# Reshaping a nanobody against a DUF4326 protein

The target is a DUF4326 domain-containing protein from Frankiaceae.

Target sequence: MATTTSTLVRPPRVRLSRARGWRMPAGTIKVDRTTRWGNPFDYRQLGRVEAIRRYIAWINGEGPDERPGGRRVGMVSRAWVLGHLPVLAGHPLACWCPPSTPGGPPICHADVLLDLANPGGGP

Starting nanobody, numbered sequentially rather than by an antibody scheme: QLQLVESGGGLVQAGGSLRLSCTASGSANLMGWFRQGPGKEREFVAVINRSGGNTYYVDSVKGRFTISRDNAKNTLYLQMNSLKSEDTAVYYCAAFNISLRGAYAYWGKGTRVTVSS

Predicted complex (target, then binder):
Amino acid sequence: MATTTSTLVRPPRVRLSRARGWRMPAGTIKVDRTTRWGNPFDYRQLGRVEAIRRYIAWINGEGPDERPGGRRVGMVSRAWVLGHLPVLAGHPLACWCPPSTPGGPPICHADVLLDLANPGGGP
Amino acid sequence: QLQLVESGGGLVQAGGSLRLSCTASGSANLMGWFRQGPGKEREFVAVINRSGGNTYYVDSVKGRFTISRDNAKNTLYLQMNSLKSEDTAVYYCAAFNISLRGAYAYWGKGTRVTVSS
């Protein structure tokens, strides 16, 4: 049984699905709003463009460290996310957002987390 | 490719002080300090934004540690006062450049702080 570890530099972003029979691939970490990794800026209320814009500003140091997360998560923390990035390294990350265009701007906080956790092979 | 070099670590007696420095090869929007104690996972210590107007500290260091930066020198500092044995760790400088064009994290190799009782 072959592994695929030698063929990927950046783990894939996985789209969550409610389709019957869909299962999250092994080794995938969910980073949607049901987790502490979730974007505190809810795209269902703001739209995806505004939600990612606010996320980038926030994760980059603007505004309070803690903000309300998803319904059962409580507060999400910039410092917690940044401090736990090594936990995400090498893992596919799952959220509900549509796939991003290769080379294009991120449309989901999961794309930001993938990049932060998997720097391009060097410090 | 941003390079980060920490300095200022050493052996210090409990209650003492140390000042850590981190020189960056270029500018970064968000910079911070993380640490890894013996047998532990890396944990957050403090973070500061580019202007210096927004800082945040883990609760265990509040009132004892002060993060600051000098953007003209691309240098980050951590003033550590009232050191305790639990502050013993390798301290890592981190920098983050995050925008719609991409997100980048950079880490230094660390500087060791040992607090003796």

All structures and binding outcomes here are computed predictions, and none has been tested by experiment.

## The CDR3 loop

The first design makes the swap S99V in the nanobody's CDR3 loop and is expected to be a weaker binder than the starting sequence, our initial baseline. Ser99 only grazes the target's Ile56 and Pro106, and valine keeps just the light touch on Ile56. The more hydrophobic side chain finds no new packing.

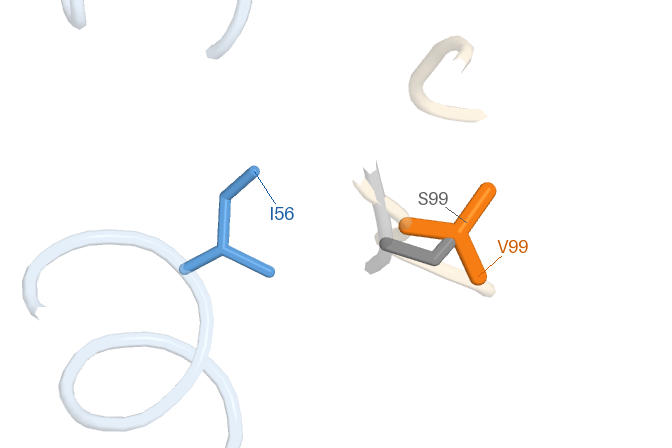
S99V beside target Ile56, with the old side chain in gray, the new one in orange and the target's residues in blue. Each close-up shows one of several predicted models, with close polar atoms joined by dashes; a bond that most other predictions lack is treated as absent in the text.

Y106P, at the end of CDR3, is expected to give a much weaker binder. Neither residue holds a lasting contact with the target, yet the nanobody changes position, and its framework residue Phe34 leaves target Leu82 and Gly83. Proline restricts the backbone and lacks an amide hydrogen, so it may distort the base of the loop.

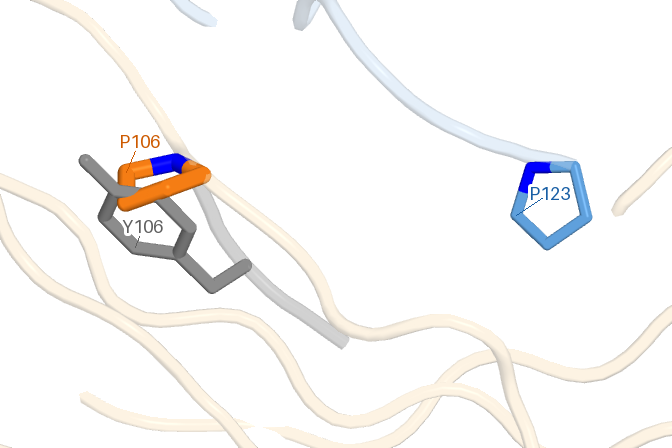
Y106P, shown with target Pro123.

With S99A, the nanobody is expected to be a weaker binder. Like valine, alanine brushes target Ile56 and no longer reaches Pro106. Such faint contacts explain little, though serine's hydroxyl may help the loop hold its shape.

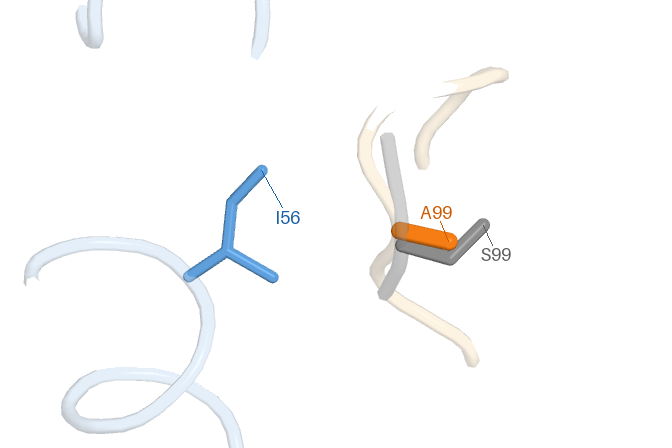
S99A, shown with target Ile56.

Further along CDR3, A103H is expected to make a weaker binder. Ala103 rests against Val112 and Leu116 on a target helix. Histidine keeps Val112, reaches Pro106 and hydrogen-bonds to Asp115, but gives up Leu116. The new polar bond apparently does not repay the loss of a snug hydrophobic fit.

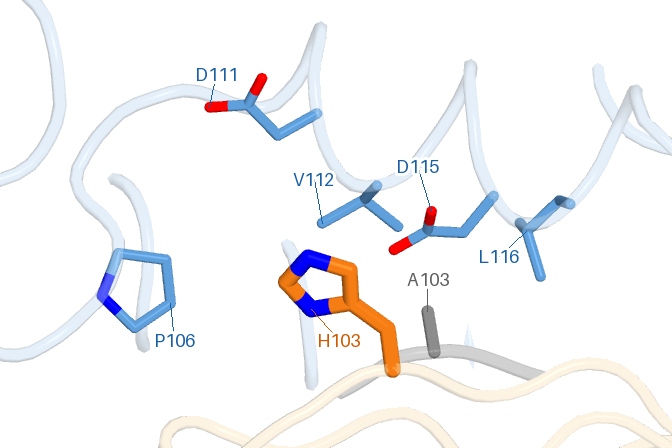
A103H among target Pro106, Val112, Asp115 and Leu116.

The A103N design is also expected to be a weaker binder. Asparagine lies against target Val112 and Asp115, again without Leu116, while the binder's Phe34 moves from target Leu82 and Gly83 to Pro86. Even modest extra bulk here seems to be felt across the interface, and the baseline stays unchanged.

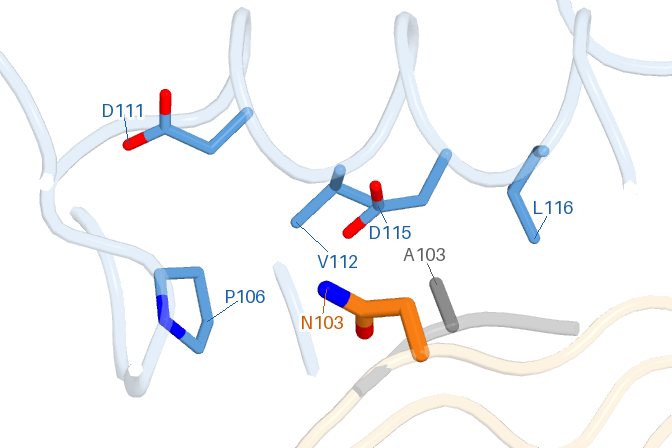
A103N among target Pro106, Val112, Asp115 and Leu116.

## CDR1 and the edge of CDR2

L30H, in CDR1, is expected to yield a weaker binder. Leu30 contacts target Asn60, and histidine adds Arg78 and Leu82. Elsewhere, the binder's Phe34, Phe44 and Asn49 part from target Leu82, Ala79 and Gly61, respectively, as other contacts form. A residue can touch more of the target without improving the whole interface.

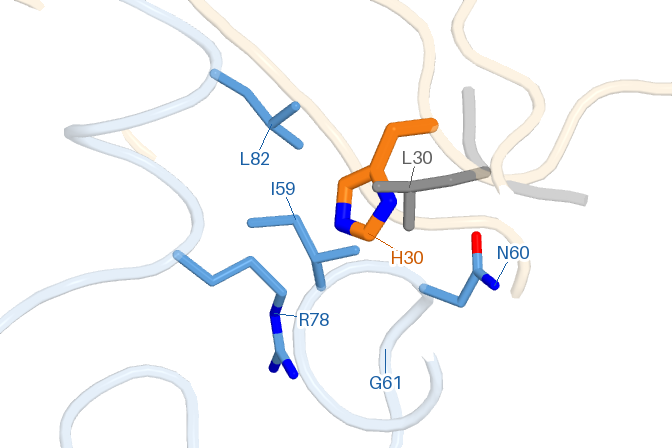
L30H near target Asn60, Arg78 and Leu82.

Y56W, just past CDR2, is expected to yield a stronger binder. The binder's Tyr56 lies against target Asp65 and Ala79. Tryptophan keeps Ala79, hydrogen-bonds to Asp65 and extends onto Arg78. The nanobody also resettles, bringing its Phe96 to target Leu116 and its Leu100 to target Arg53 while shedding some other contacts. The gain could come from the larger ring, the new placement or both. This design becomes the baseline.

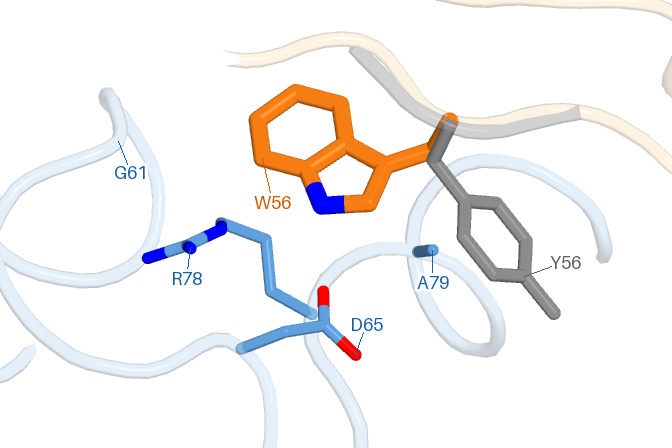
Y56W near target Asp65, Arg78 and Ala79, with the old binder laid onto the new pose.

## Side chains facing the target's helices

On this baseline, A103R is expected to produce a much weaker binder. Arginine forms a salt bridge with target Asp115 and touches Pro106 and Val112, but loses alanine's contact with Leu116. The nanobody shifts, and its Tyr104 comes away from target Pro123. Matching a charge seems to be of little use when the side chain is too big for the site.

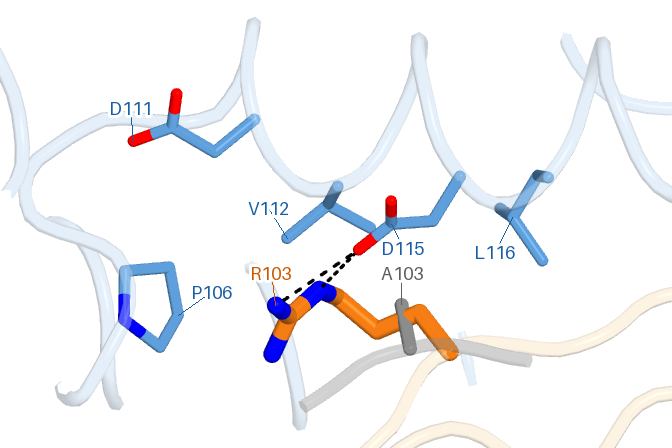
A103R among target Pro106, Val112, Asp115 and Leu116.

The L30Y design is expected to be a much weaker binder. In the baseline, Leu30 sits against target Asn60 and Leu82, whereas with tyrosine the complex cannot be placed reliably. Taken with the histidine result, this suggests that a rigid ring suits the spot less well than leucine does.

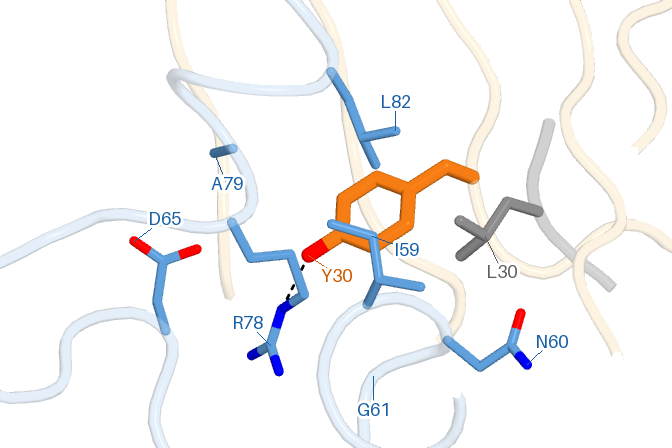
L30Y, shown with target residues including Asn60, Arg78 and Leu82.

F96N, near the start of CDR3, is likewise expected to give a far weaker binder. Phe96 covers target Leu85 and Leu116, and the asparagine variant has no dependable binding arrangement. A small polar amide is probably a poor substitute for an aromatic ring against these leucines.

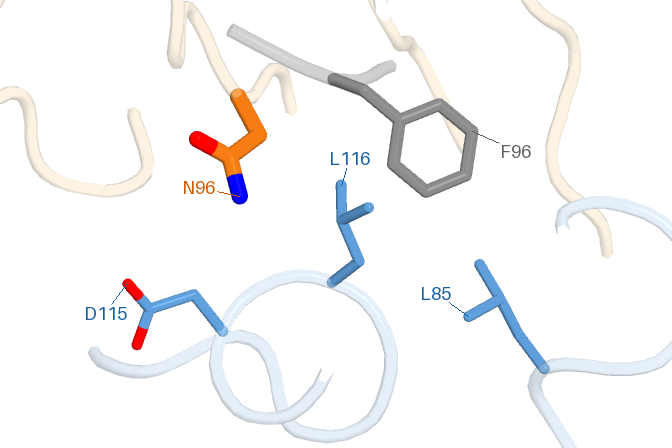
F96N near target Leu85, Asp115 and Leu116.

With A103K, we can expect a much weaker binder. Alanine's fit against target Val112 and Leu116 gives way to a model too uncertain for its contacts to be read. Lysine, like the other replacements here, is both larger and more polar than alanine, so either property could be responsible.

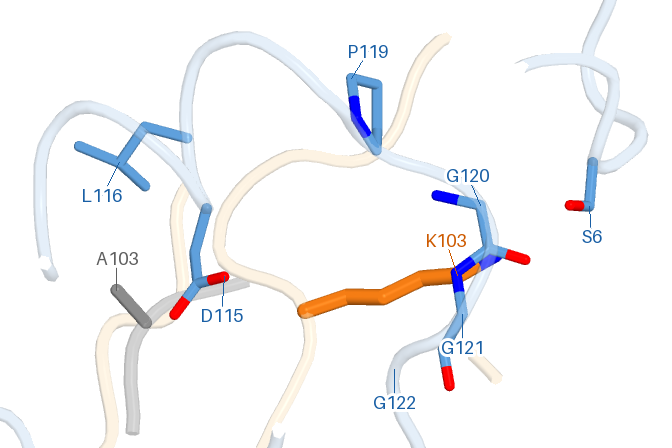
A103K laid onto the earlier design's pose, with target residues including Asp115, Leu116 and Pro119.

The CDR3 swap I98V is expected to make a weaker binder. Valine retains isoleucine's contacts with target Ile56, Ile59 and Leu116, along with the backbone hydrogen bond to Asn60. However, the nanobody moves, and its Leu30 loses target Asn60 and Leu82. The shorter side chain may reach the same hydrophobic patch only by displacing other parts of the binder.

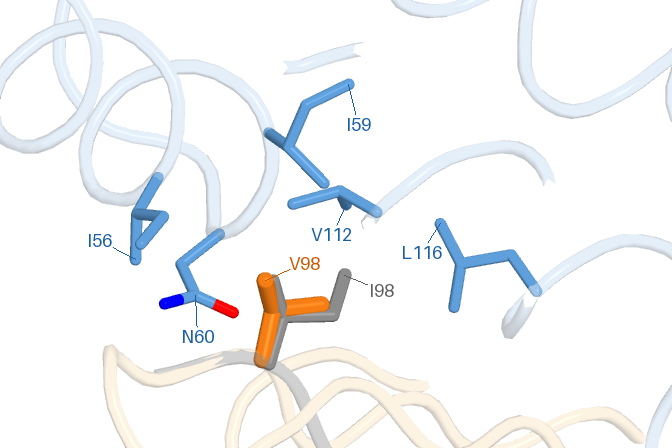
I98V among target Ile56, Ile59, Asn60 and Leu116.

A105F, late in CDR3, is expected to leave the nanobody a much weaker binder. Ala105 tucks against target Leu116 and Pro119, and no trustworthy placement emerges for the phenylalanine variant. Although these neighbors are hydrophobic, there is probably too little room for a ring.

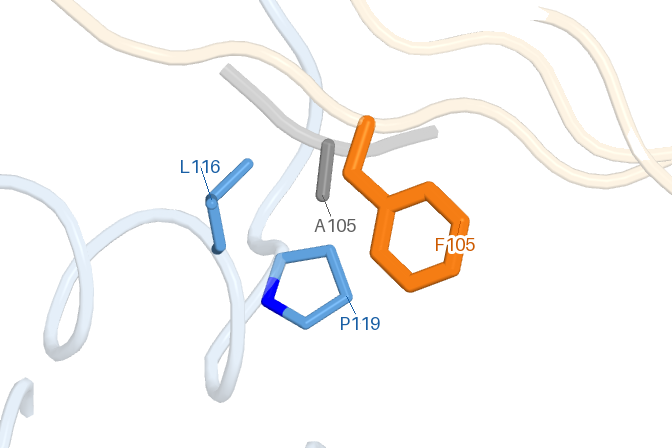
A105F beside target Leu116 and Pro119.

In the middle of CDR3, L100D is expected to give a far weaker binder. Leu100 leans on target Arg53 and Ile56, while aspartate merely skims Ile56, Pro105 and Pro106. No salt bridge to Arg53 appears, so the swap seems to give up nonpolar packing for an unpaired charge. The baseline still carries Y56W alone.

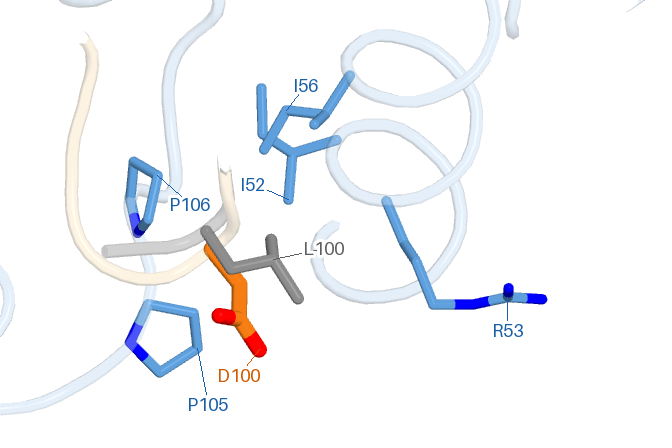
L100D near target Arg53, Ile56, Pro105 and Pro106.

## The CDR2 region and the middle of CDR3

In CDR2, N54M is expected to give a stronger binder. Asn54 hydrogen-bonds to the backbone of target Gly61, whereas methionine lies against Arg78. The binder's Trp56 loses its hydrogen bond to target Asp65, and its Ala105 leaves Pro119. Arginine's long side chain offers a packing surface as well as a charge, and a flexible methionine may use it well enough to outweigh those losses. N54M joins Y56W in the baseline.

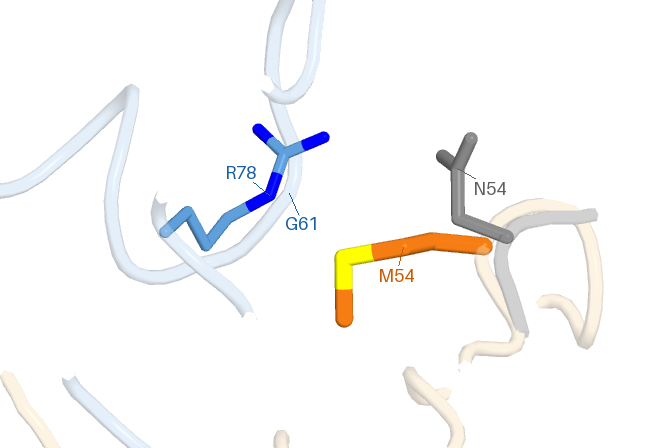
N54M beside target Gly61 and Arg78.

The M54D design is expected to be a much weaker binder. Despite its opposite charge, aspartate does not take over methionine's contact with target Arg78, and it only brushes Gly61. Across the interface, the binder's Tyr104 loses target Gly122 and Pro123, and its Tyr106 loses a hydrogen bond to Pro123. Reach and nonpolar surface appear to matter more than charge at position 54.

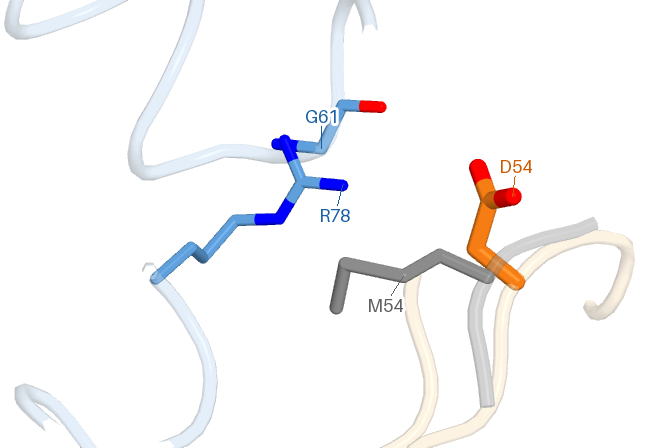
M54D beside target Gly61 and Arg78.

Back in CDR3, S99R is expected to make a far weaker binder. Serine grazes target Ile56 and Pro106, and arginine grazes only Ile56. The binder's Tyr104 also leaves target Gly122, and its Tyr106 leaves Pro123. With small, branched and charged replacements all faring worse, serine may be supporting the loop's conformation.

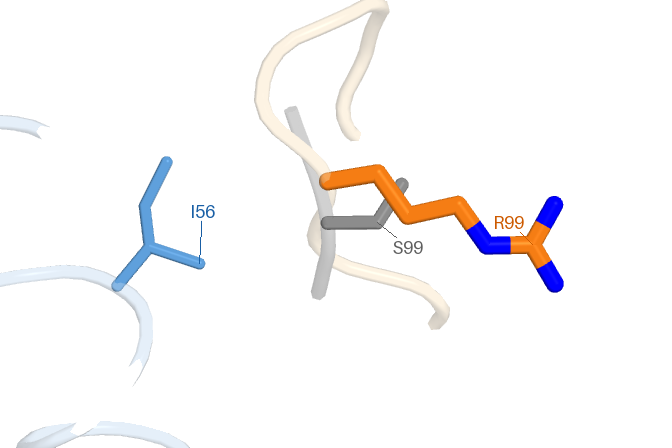
S99R, shown with target Ile56.

W56Y restores the binder's original tyrosine, now alongside Met54, and is expected to give a stronger binder. In the baseline, Trp56 contacts only target Ala79. Tyrosine nestles against Asp65, Arg78 and Ala79 and hydrogen-bonds to both Asp65 and Arg78, plausibly because its hydroxyl can both donate and accept. The swap is kept. Tryptophan is favored beside Asn54 and tyrosine beside Met54, so an earlier choice is worth retesting when a neighbor changes.

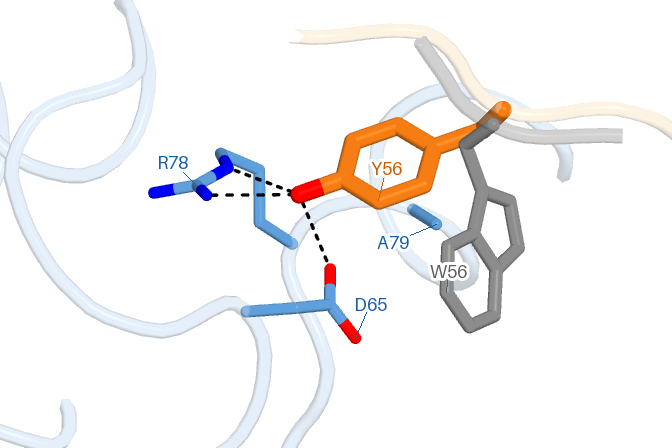
W56Y among target Asp65, Arg78 and Ala79.

## The whole interface

The best design overall: QLQLVESGGGLVQAGGSLRLSCTASGSANLMGWFRQGPGKEREFVAVINRSGGMTYYVDSVKGRFTISRDNAKNTLYLQMNSLKSEDTAVYYCAAFNISLRGAYAYWGKGTRVTVSS

It differs from the start only by N54M and is expected to be a much stronger binder, with a confidently modelled interface.

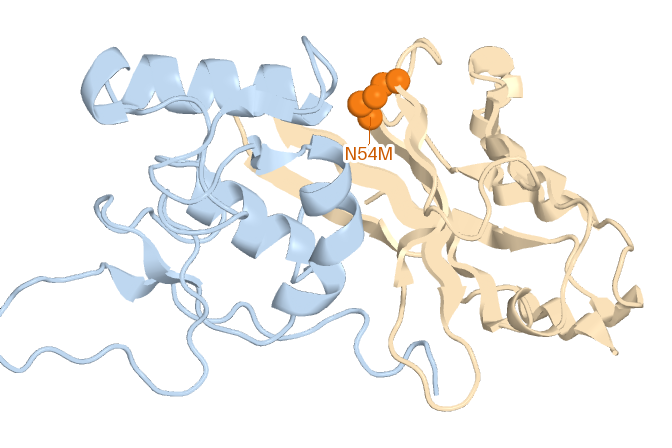
The final complex, with the target in pale blue, the binder in pale orange and the side chain changed by N54M as orange spheres.

The predictions favor a binder that covers the target's helices with closely fitting nonpolar side chains. The binder's aromatic Phe96 meets target Leu85 and Leu116, its Ile98 spans Ile56, Ile59 and Leu116, its Leu100 rests on Ile56, and its Leu30 meets Asn60 and Leu82. Around target Arg78 and Asp65, the preferred pairing is a flexible methionine at binder position 54 and a hydrogen-bonding tyrosine at 56.

Elsewhere in the binder, the predictions favor keeping alanine at 103 and 105, serine at 99, and Tyr106 beside the target's C-terminal Pro123. They disfavor rings at 30, extra bulk at 103 or 105, a shorter side chain at 98 and proline at 106. They also argue against trading nonpolar packing at 54, 96 or 100 for a short polar or acidic side chain, even when a complementary charge lies nearby.